Q: The target is an Immunity 50 family protein.

Target sequence: MDNATWPTFLSDPRKVLDLYDQPPALDRCDLFYVHIDERDTSITFGFDTSELPAHPRQKWKEKPFNSIRFFISFTGTSQLHVNGWESPGQKNVGISRDSEDELRVQVASDGSSLSFRAKSASVTHSTAQLTASDSYP

Starting minibinder: MEVDVEELLRELKDKAVRELGLDSSKYTVSAILSRRRGRRGVLVARVFLQNRETGEIKAAIVTLRLSRRRRSQ

Predicted starting complex, target first:
């Protein structure tokens, strides 16, 4: 399993590859956020990582930061399987291509799991932050 | 629990509109799954209801028991 290849599944991999020579593996990131939206049948994951980009945005260089927060939005989702959702400790996160038109997304940890199919994935935004703030939703 | 995304959202919406006393047909739904400790078979979510005409957003916290909602045997 090669979790570091996940940008190849994005509609625009440059959103990540412009920042990172070696993208952080998703299972080394803190999956802190899962949002499900009726309007476009989307599921959005929010990740925090302490792996800092080799090519940070110019705006980020103006203030100290020790982490990057980024969001991956999956659209055209179907076949959702959920068996609990616990605090965001270590989770195995994987994205694979089941067919030409579909991705399979899986998240698992002890006692919880979430999986679904999606037609596309994109990084919607990323920000630099200094963790010690109480910014969780 | 094995459900379609739309079925999960419908169940969350139904509970949220009942709690808030709202007309389900007037709102769209989205939800953030809670990061706080849940138990196996239990889902806690912060549910957002947006009025289709005005754009106003209302929110409720909803708990679902997942094991009673499986589609497959």
């Amino acid at each position: 399993m090669d979790n570091a290849t996940w940008p190849t599944f994005l509609s625009d991999p440059r959103k990540v590859l412009d920042l990172y020579d070696q993208p952080p593996a998703l299972d080394r990131c803190d999956l802190f956020y899962v949002h499900i939206d009726e309007r476009d049948t989307s599921i959005t994951f929010g990740f925090d990582t302490s792996e800092l980009p080799a090519h940070p945005r110019q705006k980020w260089k103006e203030k100290p930061f020790n982490s990057i927060r980024f969001f991956i939005s999956f659209t055209g989702t179907s076949q959702l399987h959920v068996n609990g959702w616990e605090s965001p400790g270590q989770k195995n996160v994987g994205i694979s291509r089941d067919s030409e038109d579909e991705l399979r997304v899986q998240v698992a940890s002890d006692g919880s799991s979430l999986s679904f199919r999606a037609k596309s994935a994109s990084v919607t935004h990323s920000t630099a932050q200094l963790t010690a703030s109480d910014s969780y939703p | 629990m094995e459900v379609d995304v739309e079925e999960l959202l419908r169940e969350l919406k139904d509970k949220a509109v009942r709690e808030l006393g709202l007309d389900s047909s007037k709102y769209t739904v989205s939800a953030i799954l809670s990061r706080r400790r849940g138990r196996r078979g239990v889902l806690v979510a912060r549910v957002f209801l947006q009025n289709r005409e005005t754009g106003e957003i209302k929110a409720a916290i909803v708990t679902l028991r997942l094991s009673r909602r499986r589609r497959s045997q």

A: Nothing here is measured; the structures and the effects on binding are all computed predictions.

Q: Say we engineer S34D/R35M into the binder. Gain, loss, or no real change?

A: A large predicted loss. In the starting design, our first reference, loop residue Ser34 makes a backbone hydrogen bond to target Trp85, and Arg35 rests against target Phe32 and Pro88. The variant cannot be placed reliably, and either mutation could be responsible.

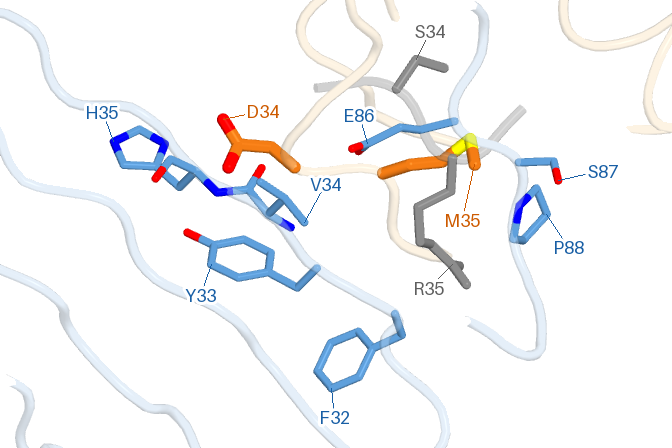
S34D/R35M near target Phe32 and Pro88, with old side chains gray, new ones orange and target residues blue. Dashes in these pictures mark polar contacts in a single prediction; the discussion ignores those that don't recur across predictions.

Q: Does L33F reduce the binder's hold?

A: Yes, the predicted hold falls sharply. Leu33, in the binder's second strand, pairs backbones with target Val34 and nestles against target Val34, Ile36 and Trp85. No dependable complex emerges with phenylalanine, whose ring may be too bulky.

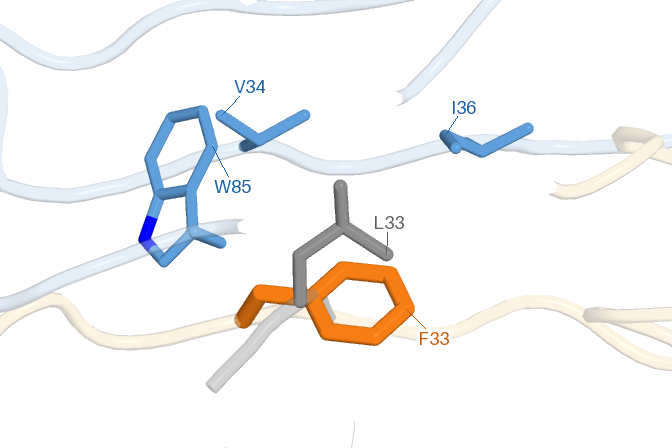
L33F beside target Val34, Ile36 and Trp85.

Q: If we introduce D4P/S30P, should we expect improvement?

A: No, expect a steep decline, with no clear binding mode. Binder Asp4 only grazes the target, but Ser30 hydrogen-bonds to target His35. Proline lacks that hydroxyl and probably distorts the second strand, though the mutations aren't separated.

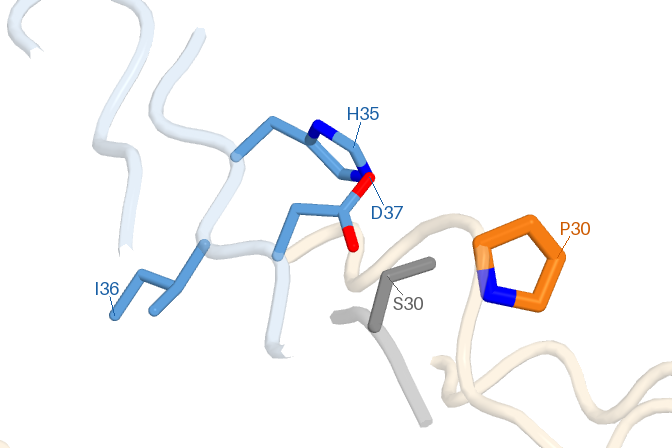
S30P, overlaid on the reference pose, near target His35, Ile36 and Asp37.

Q: Is binding worse or better with L8F/R35E?

A: Better, by prediction, so this becomes the reference. In the binder's helix, Leu8 contacts target Leu80, while the larger Phe8 also reaches target Ile36. Glu35 only brushes Arg35's former partners, and binder Leu33 loses target Ile36. Fuller hydrophobic packing at position 8 may explain the gain, but neither mutation is isolated.

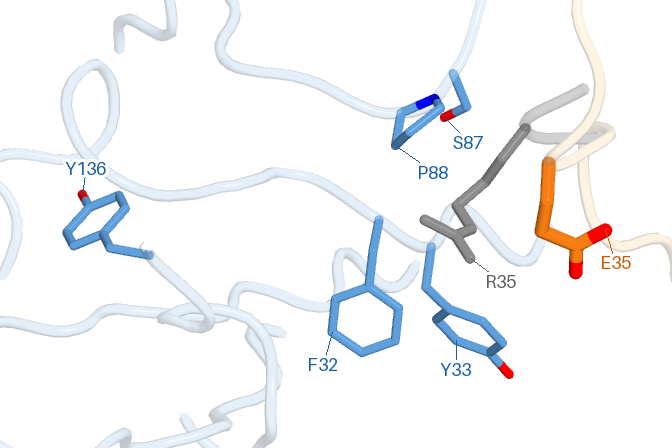
R35E near target Phe32, Ser87 and Pro88.

Q: Is binding preserved in the V3I/A31G variant?

A: No, predicted binding is greatly reduced, and the placement is uncertain. Binder strand residues Val3 and Ala31 pair backbones with target Leu80 and Ile36, respectively. Flexible glycine might loosen that pairing, or isoleucine might crowd its surroundings.

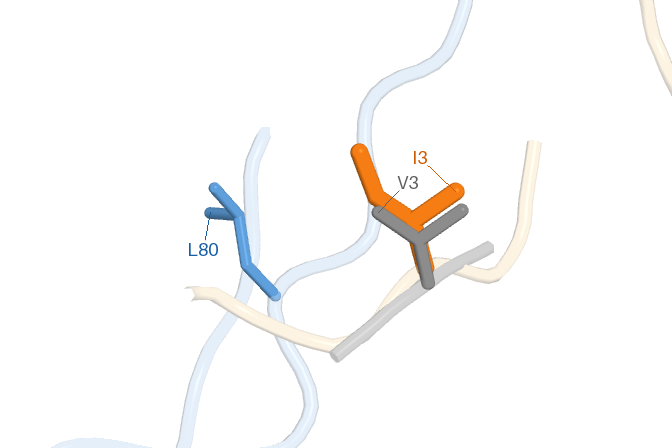
V3I beside target Leu80.

Q: Would the binder bind better or worse after E2L/F8M?

A: Much worse, the predictions suggest, and they yield no trustworthy complex. Binder Glu2 lies against target His81, and Phe8 spans target Ile36 and Leu80. Losing the ring could hurt, as could the greasier position 2.

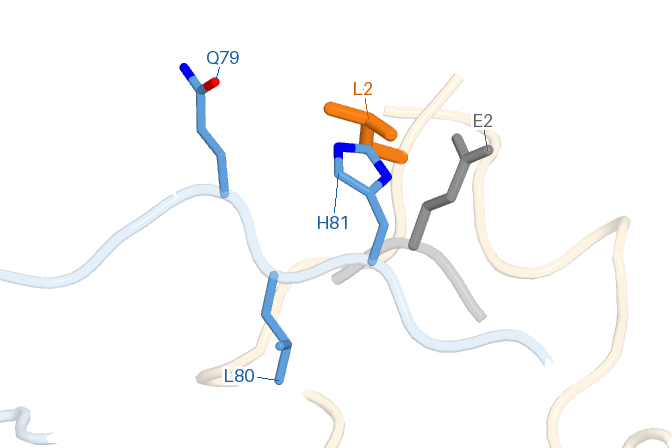
E2L, overlaid on the reference pose, near target Gln79 and His81.

Q: Say we make I32D. Gain, loss, or neither?

A: No real change is predicted, so the reference stays. Second-strand Ile32 leans on target Tyr33 and His35, whereas aspartate hydrogen-bonds to His35. That histidine also trades its bond with binder Ser30 for one with the Ala31 backbone. The exchanges seem to balance.

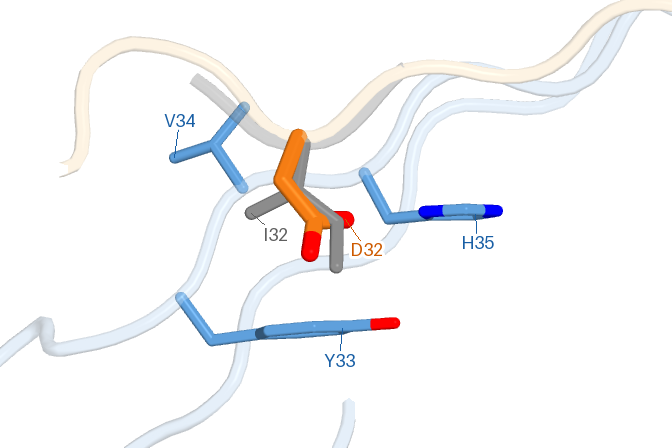
I32D beside target Tyr33 and His35.

Q: Does L9M/L66P weaken the hold?

A: Yes, the modelled hold is much weaker. Helix residue Leu9 covers target Ile36, Asp37 and Glu38; methionine keeps only Ile36. Proline gives up the loop contacts of Leu66 with target Val82 and Asn83, and binder Met1 loses its backbone pairing with Val82. Both mutations may contribute.

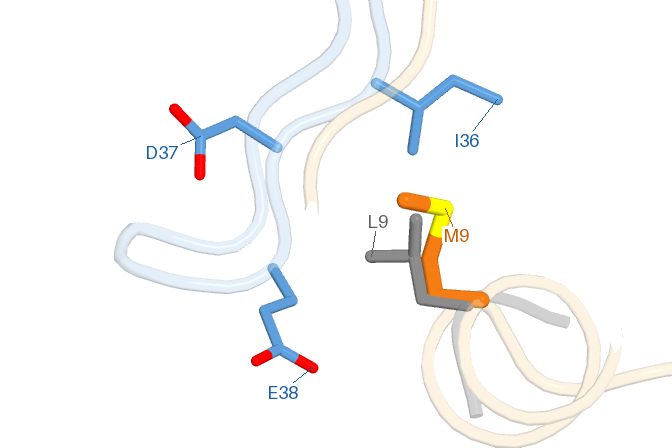
L9M beside target Ile36, Asp37 and Glu38.

Q: Should we expect K13R/A31G to improve things?

A: No, expect a large decline, without a reliable placement. Helix residue Lys13 hardly reaches target Glu38, while Ala31 pairs with target Ile36. A second setback involving A31G casts suspicion on glycine, without proving it responsible.

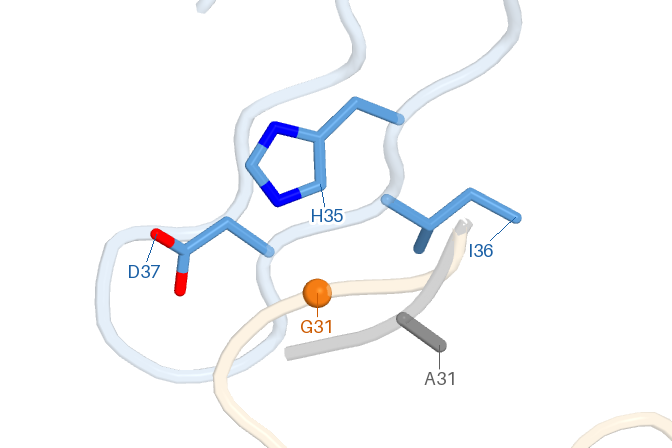
A31G near target His35, Ile36 and Asp37.

Q: Is binding worse or better with R37W/L43A?

A: Far worse, as computed. Both original binder residues only skim the target. Loop residue Trp37 gains backbone pairing with target Trp85 and packs against target Trp85, Val107 and Leu114, while Ala43 makes no lasting contact. Meanwhile binder Leu33 loses Trp85, and Gln50 loses its hydrogen bond to target Arg39. Those losses may outweigh the additions.

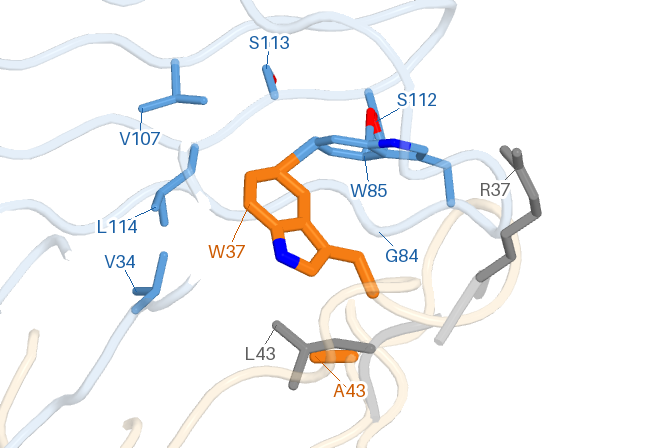
R37W/L43A near target Trp85, Val107 and Leu114, with the old binder overlaid on the new pose.

Q: Is binding preserved with E2S?

A: Yes, essentially preserved in the prediction. Serine keeps the first strand's contact with target His81 and adds a hydrogen bond to it, and binder Leu33 regains target Ile36. The extra contacts bring no evident benefit, and the reference keeps Glu2.

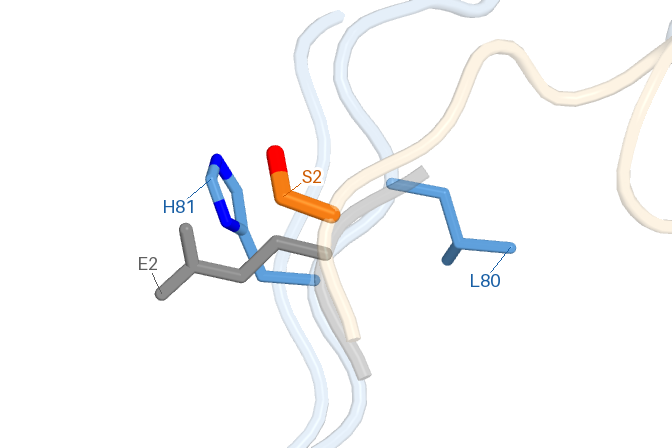
E2S beside target Leu80 and His81.

Q: Would it bind better or worse after L66V?

A: Better, by prediction, and Val66 joins the reference. Both side chains sit against target Val82 and Asn83, so the contacts don't explain the gain.

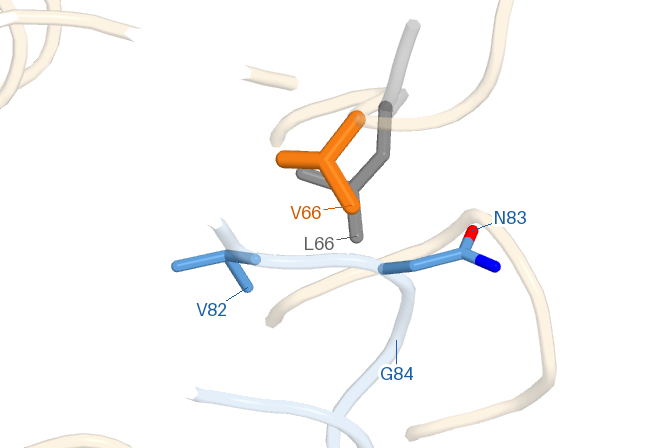
L66V beside target Val82, Asn83 and Gly84.

Q: Say we build in I32W/G38Q. Gain, loss, or no real change?

A: A large predicted loss. Trp32 keeps target Tyr33 but loses His35, Gln38 gives up glycine's faint contact with target Trp85 and Glu86, and binder Leu33 leaves Trp85. Added bulk at either position may disturb the fit.

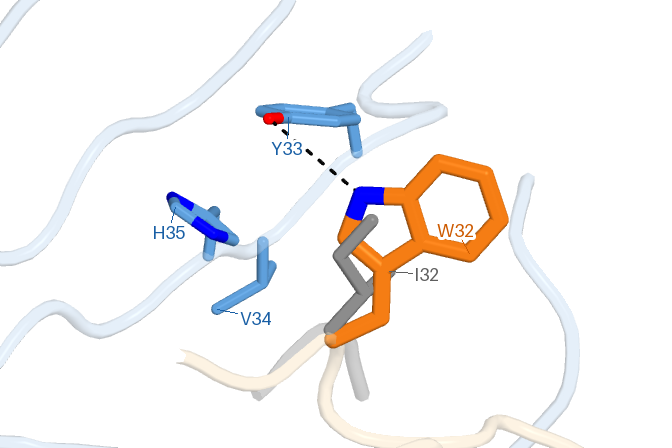
I32W beside target Tyr33 and His35.

Q: Does E35N/R39Y reduce the hold?

A: No, the expected hold is about the same, and the reference stands. There, binder Glu35 now lies along target Trp85 through Pro88 and forms a salt bridge with target Lys91. Asn35 keeps only Pro88, while binder position 39 stays peripheral. The salt bridge seems dispensable.

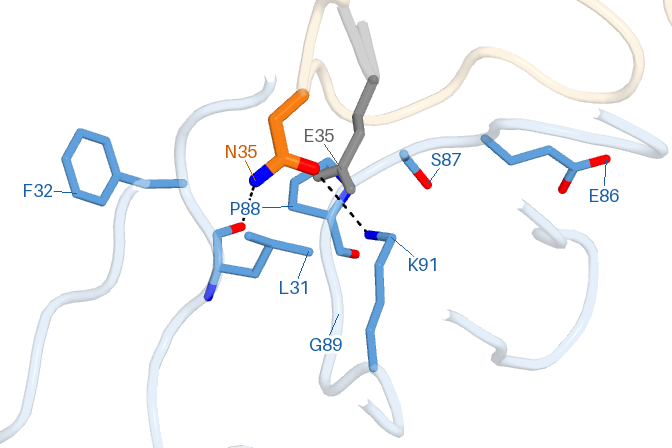
E35N near target Pro88 and Lys91.

Q: If we introduce L33Y, should the binder improve?

A: No, expect a severe decline, with no convincing complex. Like phenylalanine, tyrosine puts a ring where leucine fits against target Val34 and Trp85, which suggests limited room.

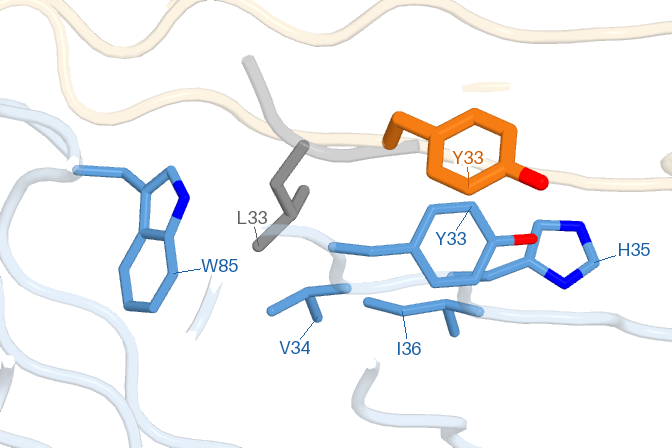
L33Y, overlaid on the reference pose, near target Val34 and Trp85.

Q: Is binding worse or better with T28S/E35M?

A: Predicted binding is better, making this the reference. Ser28 touches target Arg39 as threonine does. Met35 swaps the salt bridge for a hydrophobic patch of target Leu31, Phe32 and Trp85. Nearby, binder Ser34 and Gly38 gain backbone hydrogen bonds to target Trp85 and Glu86, respectively. Methionine plausibly anchors the loop, though T28S may contribute.

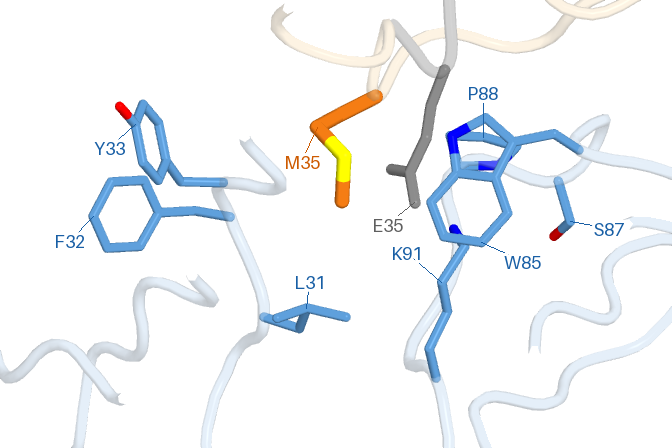
E35M near target Leu31, Phe32, Trp85 and Lys91.

Q: Is binding preserved in the G38H variant?

A: No, it drops steeply in the prediction, and the placement becomes unreliable. Binder Gly38 pairs backbones with target Glu86, perhaps through a loop shape that leaves little room for a side chain.

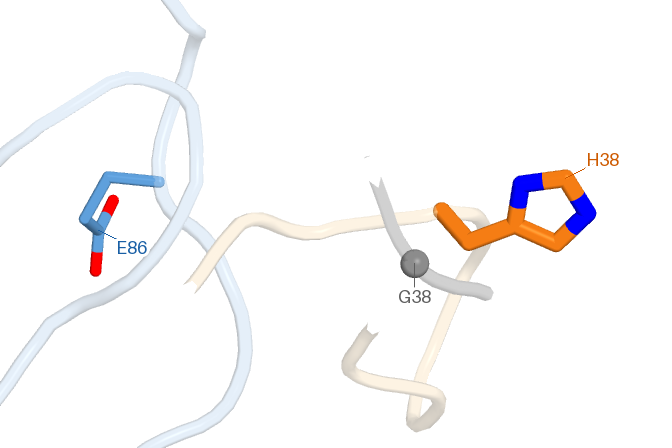
G38H beside target Glu86.

Q: Would it bind better or worse after S34W/L43Y?

A: Much worse, as modelled, with no settled binding mode. Binder Ser34 hydrogen-bonds to target Trp85, and third-strand Leu43 packs against it. Either new ring could crowd that tryptophan.

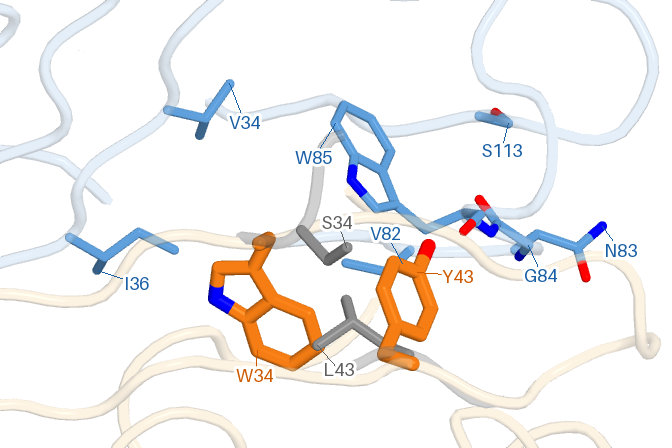
S34W/L43Y, overlaid on the reference pose, near target Val82 and Trp85.

Q: Say we engineer in V29H/R36N. Gain, loss, or neither?

A: A large predicted loss, without a dependable complex. Second-strand Val29 both hydrogen-bonds through its backbone to target Glu38 and packs against it, whereas loop residue Arg36 scarcely meets the target. V29H is the likelier cause, but it isn't isolated.

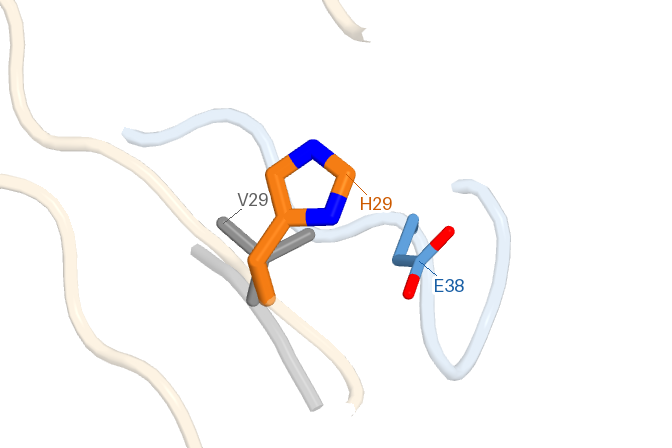
V29H beside target Glu38.

Q: Which design comes out best overall?

A: The one carrying L8F/T28S/R35M/L66V, with position 35 passing through glutamate on the way. It is predicted to bind far better than the start, with a confidently modelled interface.

Its sequence: MEVDVEEFLRELKDKAVRELGLDSSKYSVSAILSMRRGRRGVLVARVFLQNRETGEIKAAIVTLRVSRRRRSQ

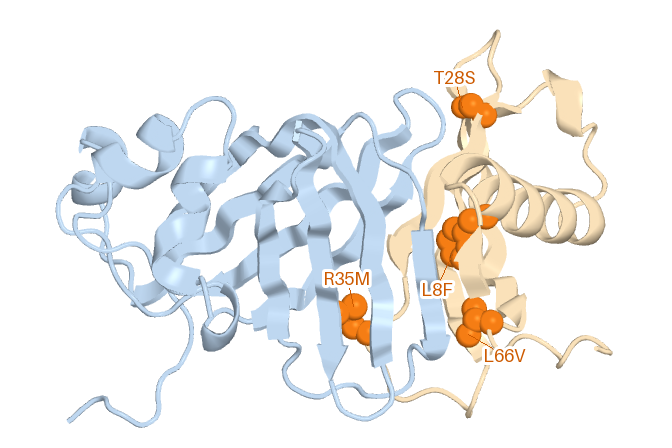
The final complex, with the target pale blue, the binder pale orange and side chains that differ from the start as orange spheres.

Q: What does this target want from a binder?

A: The predictions favor backbone pairing along two stretches. Binder Met1 and Val3 pair with target Val82 and Leu80, while binder Val29, Ala31 and Leu33 pair with target Glu38, Ile36 and Val34.

Around that frame, they favor hydrophobic binder side chains of fitting size: Phe8 over target Ile36 and Leu80, Leu9 beside it, Leu33 and Leu43 against target Trp85, Met35 on target Leu31, Phe32 and Trp85, and Val66 by target Val82. Of the gains, only L66V is shown alone. Small residues at binder positions 34 and 38 appear to suit the loop's backbone bonds, while positions 2 and 32 tolerate small polar partners for the target's histidines.

They disfavor aromatic rings at binder position 33 and histidine at 38. Less certainly, since those mutations come in pairs, they also disfavor proline or glycine in the second strand and extra bulk around target Trp85. Additional contacts alone do not ensure better predicted binding.